# A nanobody against a bacterial SCP orthologue domain

The starting design is a 122-residue nanobody (VHH), modelled against a largely helical face of the bacterial SCP orthologue domain-containing protein from Actinospica acidithermotolerans.

Target sequence: MDRKELAAAVRESVRAFAQKVPGRSVELRVPPFVAVQCVEGPRHTRGTPPNIVETDAATWLALADGSLVWADAIADGRVRASGPRSDLSAFLPL

Starting design: QVQLQESGGGLVQAGGSLRLSCAVSGSSVSSYIMGWYRQAPGKQREFVASIFRGGYTLYRDSVKGRFTISRDNAKNTVYLQMNSLKPEDTAVYYCNAMDVAGLRAADIKDYWGQGTQVTVSS

The two are predicted to dock like this:
Amino acid sequence: MDRKELAAAVRESVRAFAQKVPGRSVELRVPPFVAVQCVEGPRHTRGTPPNIVETDAATWLALADGSLVWADAIADGRVRASGPRSDLSAFLPL
Amino acid sequence: QVQLQESGGGLVQAGGSLRLSCAVSGSSVSSYIMGWYRQAPGKQREFVASIFRGGYTLYRDSVKGRFTISRDNAKNTVYLQMNSLKPEDTAVYYCNAMDVAGLRAADIKDYWGQGTQVTVSS
Repeated sequence: MDRKELAAAVRESVRAFAQKVPGRSVELRVPPFVAVQCVEGPRHTRGTPPNIVETDAATWLALADGSLVWADAIADGRVRASGPRSDLSAFLPL
Repeated sequence: QVQLQESGGGLVQAGGSLRLSCAVSGSSVSSYIMGWYRQAPGKQREFVASIFRGGYTLYRDSVKGRFTISRDNAKNTVYLQMNSLKPEDTAVYYCNAMDVAGLRAADIKDYWGQGTQVTVSS
């Protein structure tokens, strides 16, 4: 797998997610490729827990594609989701 | 063993249309994120379009509204309909099948076709 093709798939799908679920309450991170803000709600403010979803490229693409269910990804430690608005299960797959 | 065979390339005048086909054998097209990439001489291969297993489509910004990716599961084939072609669309177009069932990014497996040439003259 060439890193550039993987990066393109990840960046384009994360951007698509942010367009379908716009907002500034959750940061979706797929390092090292991309991070976006998404999901309606109050913006993170200093002194409160941030809403962060972090995962790797393979996990993100599987969630976006529907080959992996959010609950399984959480249970298997493939997604780190922190904060009260960080459950993205209702918005996946794309 | 999964094999991909592109067809439908050729010479076309600017503003014209072509439909590329990617026939998949050895596996079901519905098992993959299917995609089209292109490479012009002296340039790196770049993303064009993809279709996810659930049918969601993604496009490079420069082709949105002109290109349409589609999938026919019964024929085990993916298509790229290319309309309003421009000279900058000239490239070898490659079909890609990406298996995202791996545990890590290094475990993602993909398969490539041999490519089909698209040449757009002004």

Residues are numbered sequentially along each chain, without an antibody scheme. Every structure and binding outcome here comes from computation rather than experiment.

In the binder's CDR2 loop, Phe52 rests against target Ser13, Ala64, Asp65 and Leu94, and Arg53 forms a salt bridge with target Asp65. Binder Tyr56 and Leu58 lie along the target's first helix. CDR3 reaches target Met1 and Ala58, while framework residues Tyr37, Arg45 and Trp112 gather around target Glu5.

Each trial makes substitutions in the template, the best binder so far. Because they come in groups, their individual effects can only be inferred.

## The CDR2 and CDR3 contacts

Trial 1 changes Phe52 to Ile and Arg53 to Ser, both neighbours of target Asp65. Computed scoring places the variant far below the template. No reliable pose emerges, plausibly because a broad ring and a salt bridge disappear together.

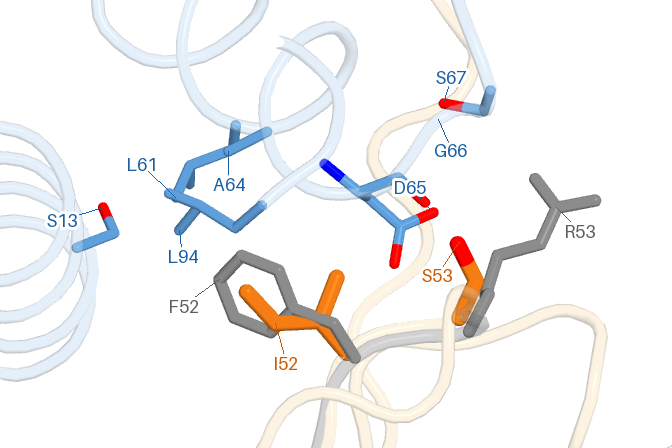
Phe52 to Ile and Arg53 to Ser, overlaid on the template's pose near target Ala64 and Asp65, with old side chains gray, new ones orange and target residues blue. Throughout, dashed lines are the polar contacts of just the one model drawn; the text counts only contacts that most of the models share.

Trial 2 changes Leu58 to His and Ile108 to Trp. The leucine lies against target Glu12 and Ser13, the isoleucine against target Met1 and Ala58. Carrying both substitutions, the modelled complex appears much less stable than the template. Its arrangement is uncertain; added polarity at one site or bulk at the other may spoil the fit.

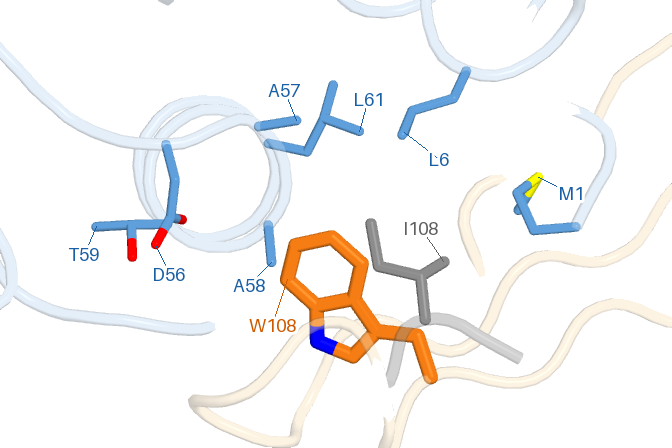
Ile108 to Trp, overlaid on the template's pose near target Met1, Leu6 and Ala58.

Trial 3 changes Phe52 to Ala, removing the ring beside target Ala64, and Ala105 to Asp, where the alanine grazes target Leu6, Ala57 and Ala58. Relative to the template, the pair is predicted to strongly disfavor complex formation. The binder cannot be placed with confidence, perhaps because a methyl group leaves the ring's space unfilled.

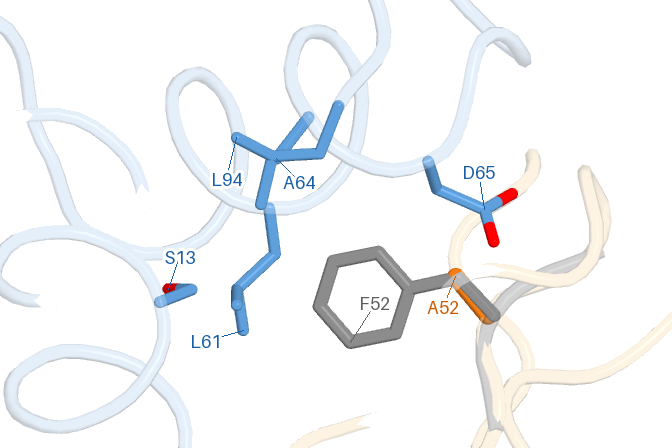
Phe52 to Ala, overlaid on the template's pose near target Ser13, Ala64 and Leu94.

Trial 4 changes Phe52 to Leu at that same patch and Asp110 to Ser, where the aspartate touches target Met1. Predicted affinity goes up, and this variant becomes the template. Leu52 keeps contact with target Ala64 and Asp65, and Ser110 hydrogen-bonds to target Glu5. Elsewhere, binder Arg53 gains a hydrogen bond to target Ser67, while binder Arg45 loses its salt bridge to target Glu5. Replacing a negative charge with a hydroxyl near that glutamate may help.

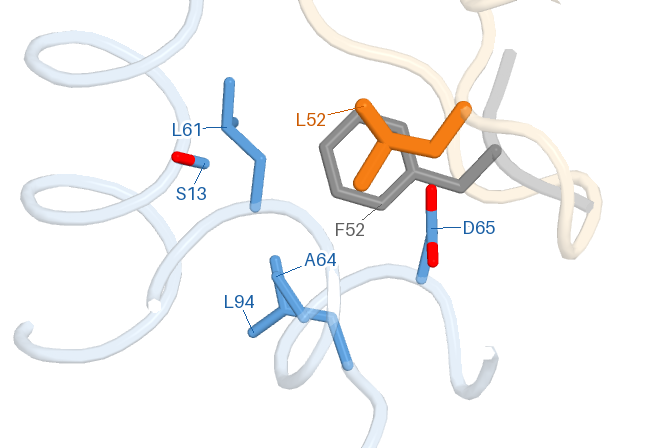
Phe52 to Leu beside target Ala64, Asp65 and Leu94.

Trial 5 changes Arg53 to Ile and Tyr59 to Phe. The arginine engages target Asp65 and Ser67, while the tyrosine only brushes target Glu12. Scoring of the model puts it below the template. Ile53 still touches target Asp65, but a hydrocarbon cannot supply the salt bridge or hydrogen bond, which is the likely cost.

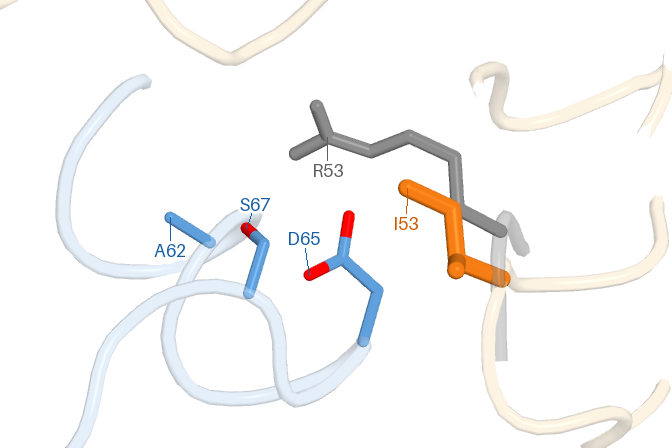
Arg53 to Ile beside target Asp65 and Ser67.

Trial 6 changes Tyr56 to Ile and Leu58 to Thr. The tyrosine covers target Ala16 and Leu94, the leucine target Glu12 and Ser13. With these substitutions, the computed complex looks far less stable than the template and has no dependable pose. Both replacements branch close to the backbone and may fail to reach across the helix.

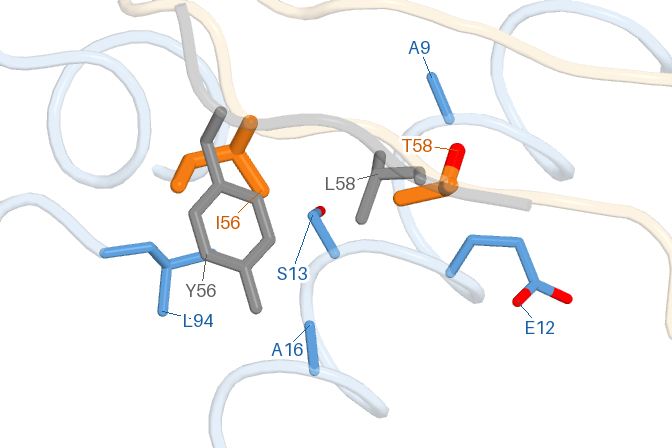
Tyr56 to Ile and Leu58 to Thr near target Glu12, Ser13, Ala16 and Leu94.

## CDR3 and the target's amino terminus

Trial 7 changes Asn96 to Arg, Ile108 to Val and Lys109 to Tyr. The isoleucine nestles against target Met1, Leu6 and Ala58; the asparagine skims target Glu5 and the lysine target Met1. Compared with the template, complex formation is predicted to be much less favorable. The contacts are unresolved, though arginine may crowd its site and valine may leave a gap.

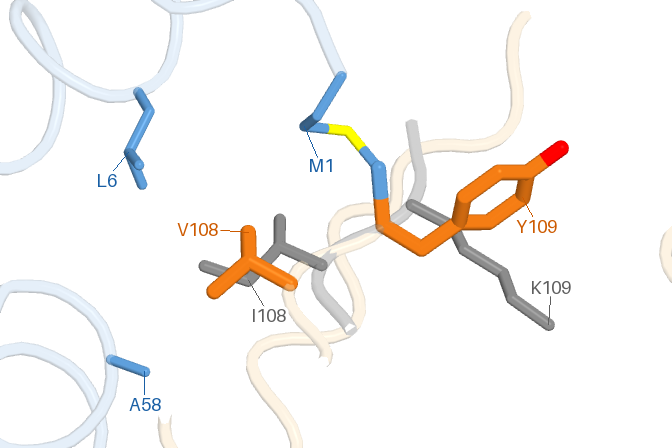
Ile108 to Val and Lys109 to Tyr near target Met1, Leu6 and Ala58.

Trial 8 changes Leu52 to Ile, Leu103 to Lys and Lys109 to His. Leu52 sits on target Ala64 and Asp65, Leu103 grazes target Asp56, Ala58, Thr59 and Arg78, and Lys109 brushes target Met1. Predicted affinity falls sharply. Ile52 keeps the same partners, Lys103 meets target Arg78, His109 has no lasting contact, and binder Ser110 loses target Glu5. That lost hydrogen bond and the meeting of positive charges could both contribute.

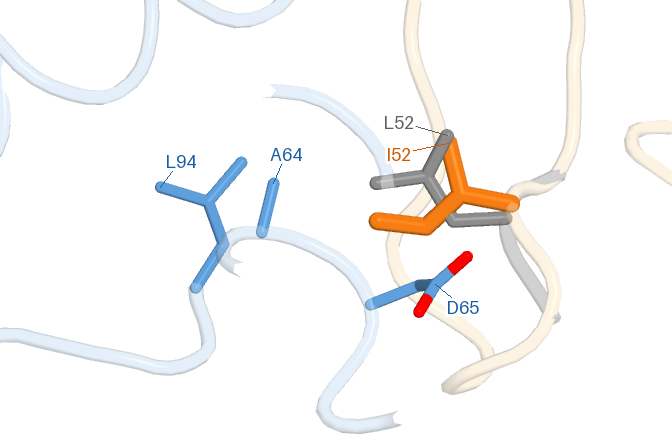
Leu52 to Ile beside target Ala64 and Asp65.

Trial 9 changes Tyr56 to Phe, Leu103 to Ala and Ala105 to Val. The tyrosine covers target Ala16 and Leu94, the leucine skims the patch around target Arg78, and the alanine lightly touches target Met1, Arg3 and Ala58. Computed scoring places the variant above the template, which it replaces. Phe56 keeps the ring's contacts, Ala103 stays peripheral, and Val105 settles against target Asp56 and Ala57. Valine's extra methyl groups plausibly improve packing.

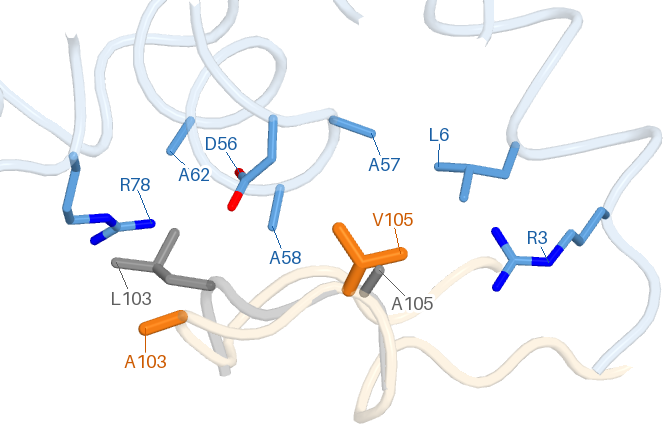
Ala105 to Val and Leu103 to Ala near target Asp56, Ala57 and Arg78.

## Both loops along the target's helices

Trial 10 changes Leu52 to Glu, over target Ala64 and Asp65, and Leu58 to Met, over target Glu12 and Ser13. Carrying this pair, the modelled complex appears far less stable than the template. No clear pose results, and repulsion between Glu52 and target Asp65 is one possible cause.

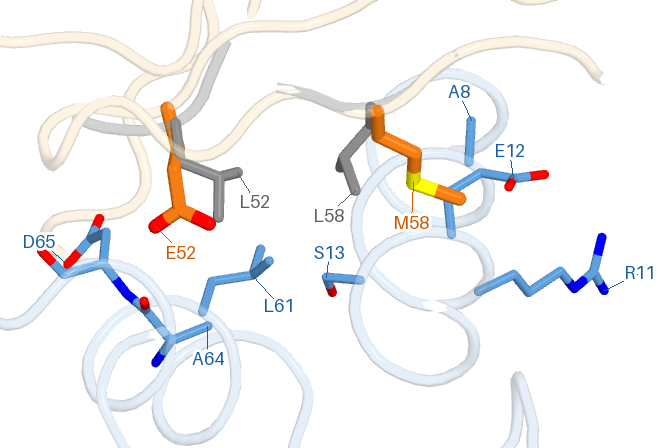
Leu52 to Glu and Leu58 to Met, overlaid on the template's pose near target Glu12 and Asp65.

Trial 11 changes Ala103 to Gly and Val105 to Glu. The alanine grazes target Asp56, Ala58 and Arg78, and the valine rests on target Asp56 and Ala57. Relative to the template, the pair is expected to disfavor complex formation. Gly103 stays marginal, while Glu105 shifts to target Met1 and Leu6 and forms a salt bridge with target Arg3. This apparently fails to repay the loss of valine's packing and of binder Ser110's bond to target Glu5.

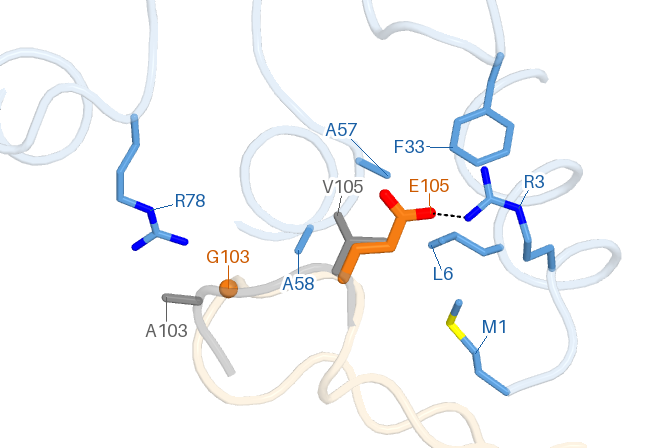
Val105 to Glu and Ala103 to Gly near target Met1, Arg3, Leu6 and Arg78.

Trial 12 changes Asn96 to Arg, Met98 to Val and Lys109 to Met. The first two contact target Glu5, Met98 also reaches target Leu6, and the lysine skims target Met1. Predicted affinity drops steeply, with no trustworthy pose. As in trial 7, Arg96 may be too large for the space beside target Glu5 despite its complementary charge, and Val98 lacks methionine's reach.

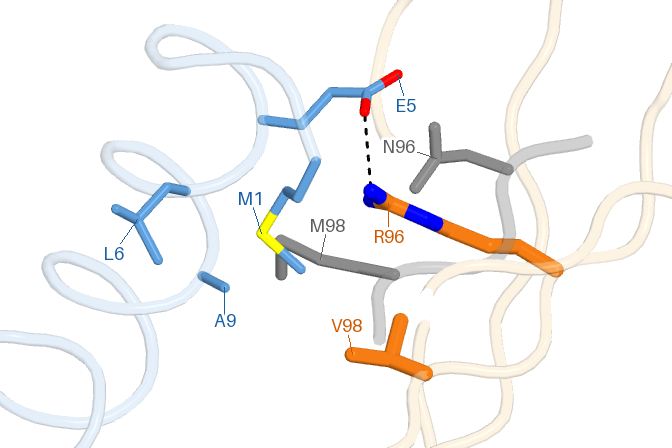
Met98 to Val and Asn96 to Arg near target Glu5 and Leu6.

Trial 13 changes Arg104 to Pro, Val105 to Ala and Ser110 to Pro. The arginine brushes target Ala58, the valine meets target Asp56 and Ala57, and the serine bonds to target Glu5. The variant's computed score lies far below the template's. Pro104 has no steady partner, Ala105 and Pro110 make only glancing contacts, and binder Met98 and Ile108 both lose target Leu6. The prolines may distort CDR3, compounding the lost hydroxyl and packing.

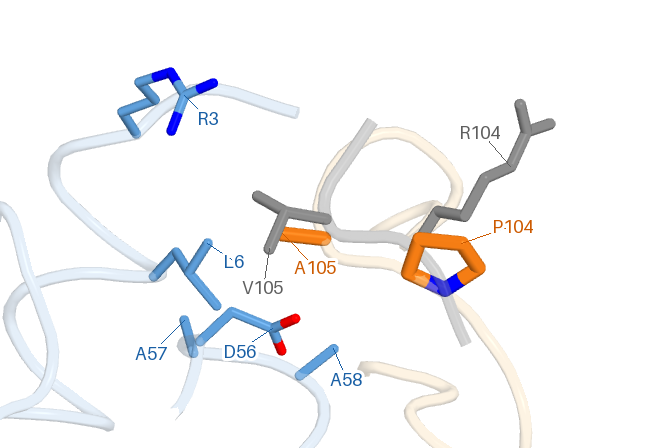
Val105 to Ala and Arg104 to Pro near target Asp56, Ala57 and Ala58.

## The CDR2 face

Trial 14 changes Leu52 to Ser, Gly54 to Ala and Leu58 to Gln. The leucines cover target Ala64, Asp65, Glu12 and Ser13, and the glycine grazes target Asp65. With all three substitutions, the predicted complex appears much less stable than the template. Its geometry is uncertain, but polar side chains may replace the leucines' packing poorly.

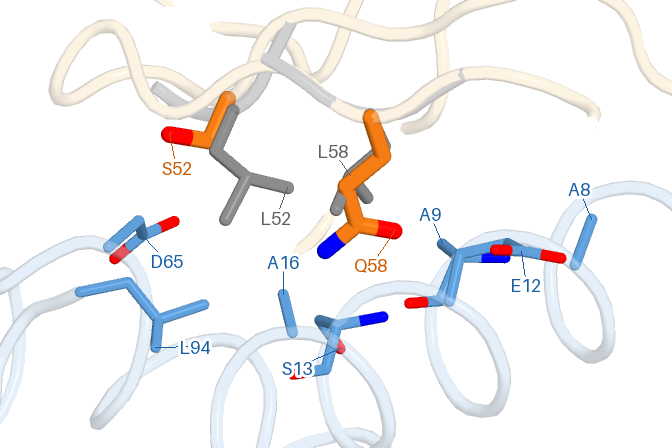
Leu52 to Ser and Leu58 to Gln, overlaid on the template's pose near target Glu12, Ser13 and Asp65.

Trial 15 changes Leu58 to Phe, over target Glu12 and Ser13, and Lys109 to Arg, at the edge of target Met1. Against the template, the pair is predicted to make complex formation less favorable. Both positions keep their partners, and binder Lys64 gains a hydrogen bond to target Gln19. However, binder Asp61 loses a salt bridge to target Arg15, and binder Ser110 loses target Glu5. The larger ring may nudge the binder out of position.

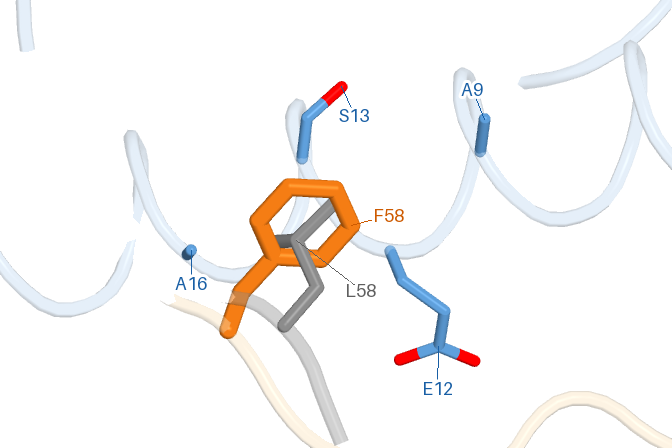
Leu58 to Phe beside target Glu12 and Ser13.

Trial 16 changes Leu52 to His, Phe56 to Leu and Ser110 to His. The old residues meet target Ala64 and Asp65, target Ala16 and Leu94, and target Glu5, respectively. Predicted affinity goes far down, and the binder has no well-defined placement. The histidines may fit poorly, and Leu56 offers less surface than a ring.

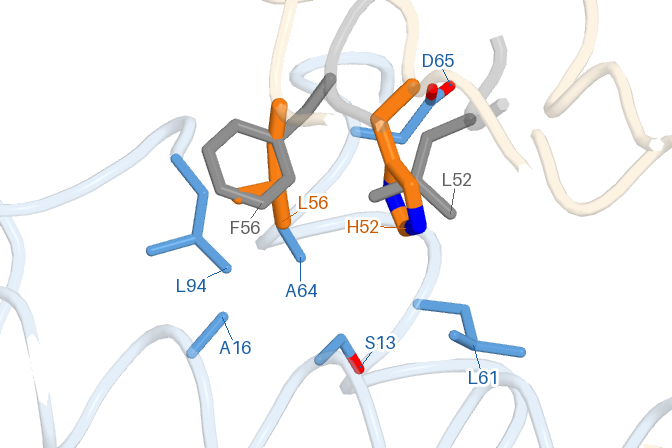
Leu52 to His and Phe56 to Leu near target Ala16, Asp65 and Leu94.

Trial 17 changes Leu52 to Val, beside target Ala64 and Asp65, and Leu58 to Lys, beside target Glu12 and Ser13. Computed scoring ranks the variant far below the template. No convincing pose shows lysine pairing with target Glu12; the loss of leucine's shape at both sites may matter more than charge.

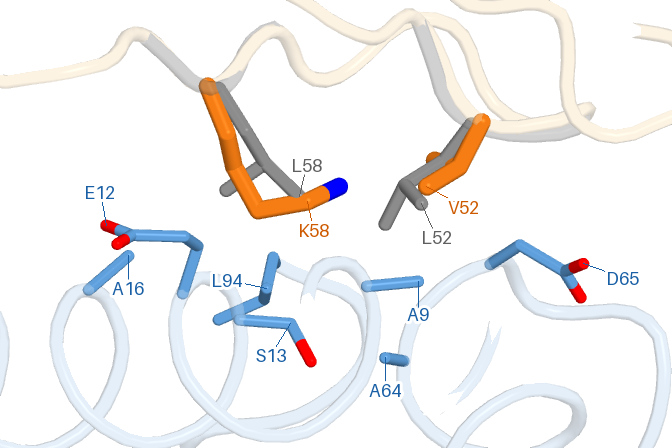
Leu52 to Val and Leu58 to Lys, overlaid on the template's pose near target Glu12, Ala64 and Asp65.

## The whole interface

The best design is the one from trial 9, predicted to bind far better than the start and modelled with a confident interface. It carries Phe52 to Leu, Tyr56 to Phe, Leu103 to Ala, Ala105 to Val and Asp110 to Ser.

Final design: QVQLQESGGGLVQAGGSLRLSCAVSGSSVSSYIMGWYRQAPGKQREFVASILRGGFTLYRDSVKGRFTISRDNAKNTVYLQMNSLKPEDTAVYYCNAMDVAGARVADIKSYWGQGTQVTVSS

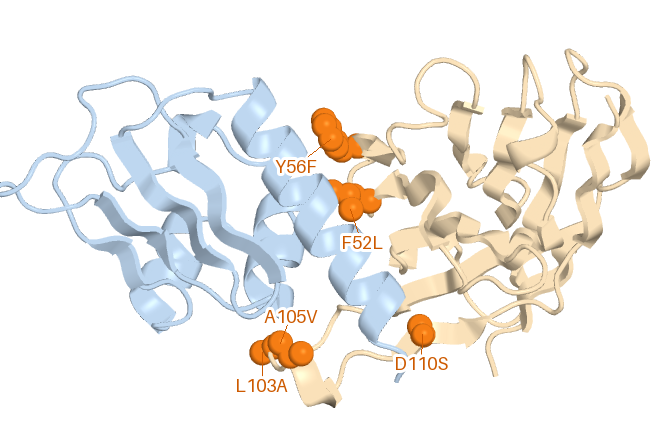
The final complex, with the target pale blue, the binder pale orange and side chains that differ from the start as orange spheres.

In CDR2, the predictions favor leucine at binder positions 52 and 58, an aromatic ring at 56 over target Ala16 and Leu94, and Arg53 paired with target Asp65. In CDR3, they favor nonpolar packing from Met98, Val105 and Ile108 around target Leu6, Ala57 and Ala58. They also favor a small hydrogen-bond donor, Ser110, joining binder Tyr37, Asn96 and Trp112 around target Glu5.

Although no substitution is tested alone, the predictions argue against polar or beta-branched residues at binder positions 52 and 58, acids at 105, arginine at 96 and prolines at 104 and 110. A new salt bridge or hydrogen bond appears to be a poor trade when it costs established packing or the hold on target Glu5.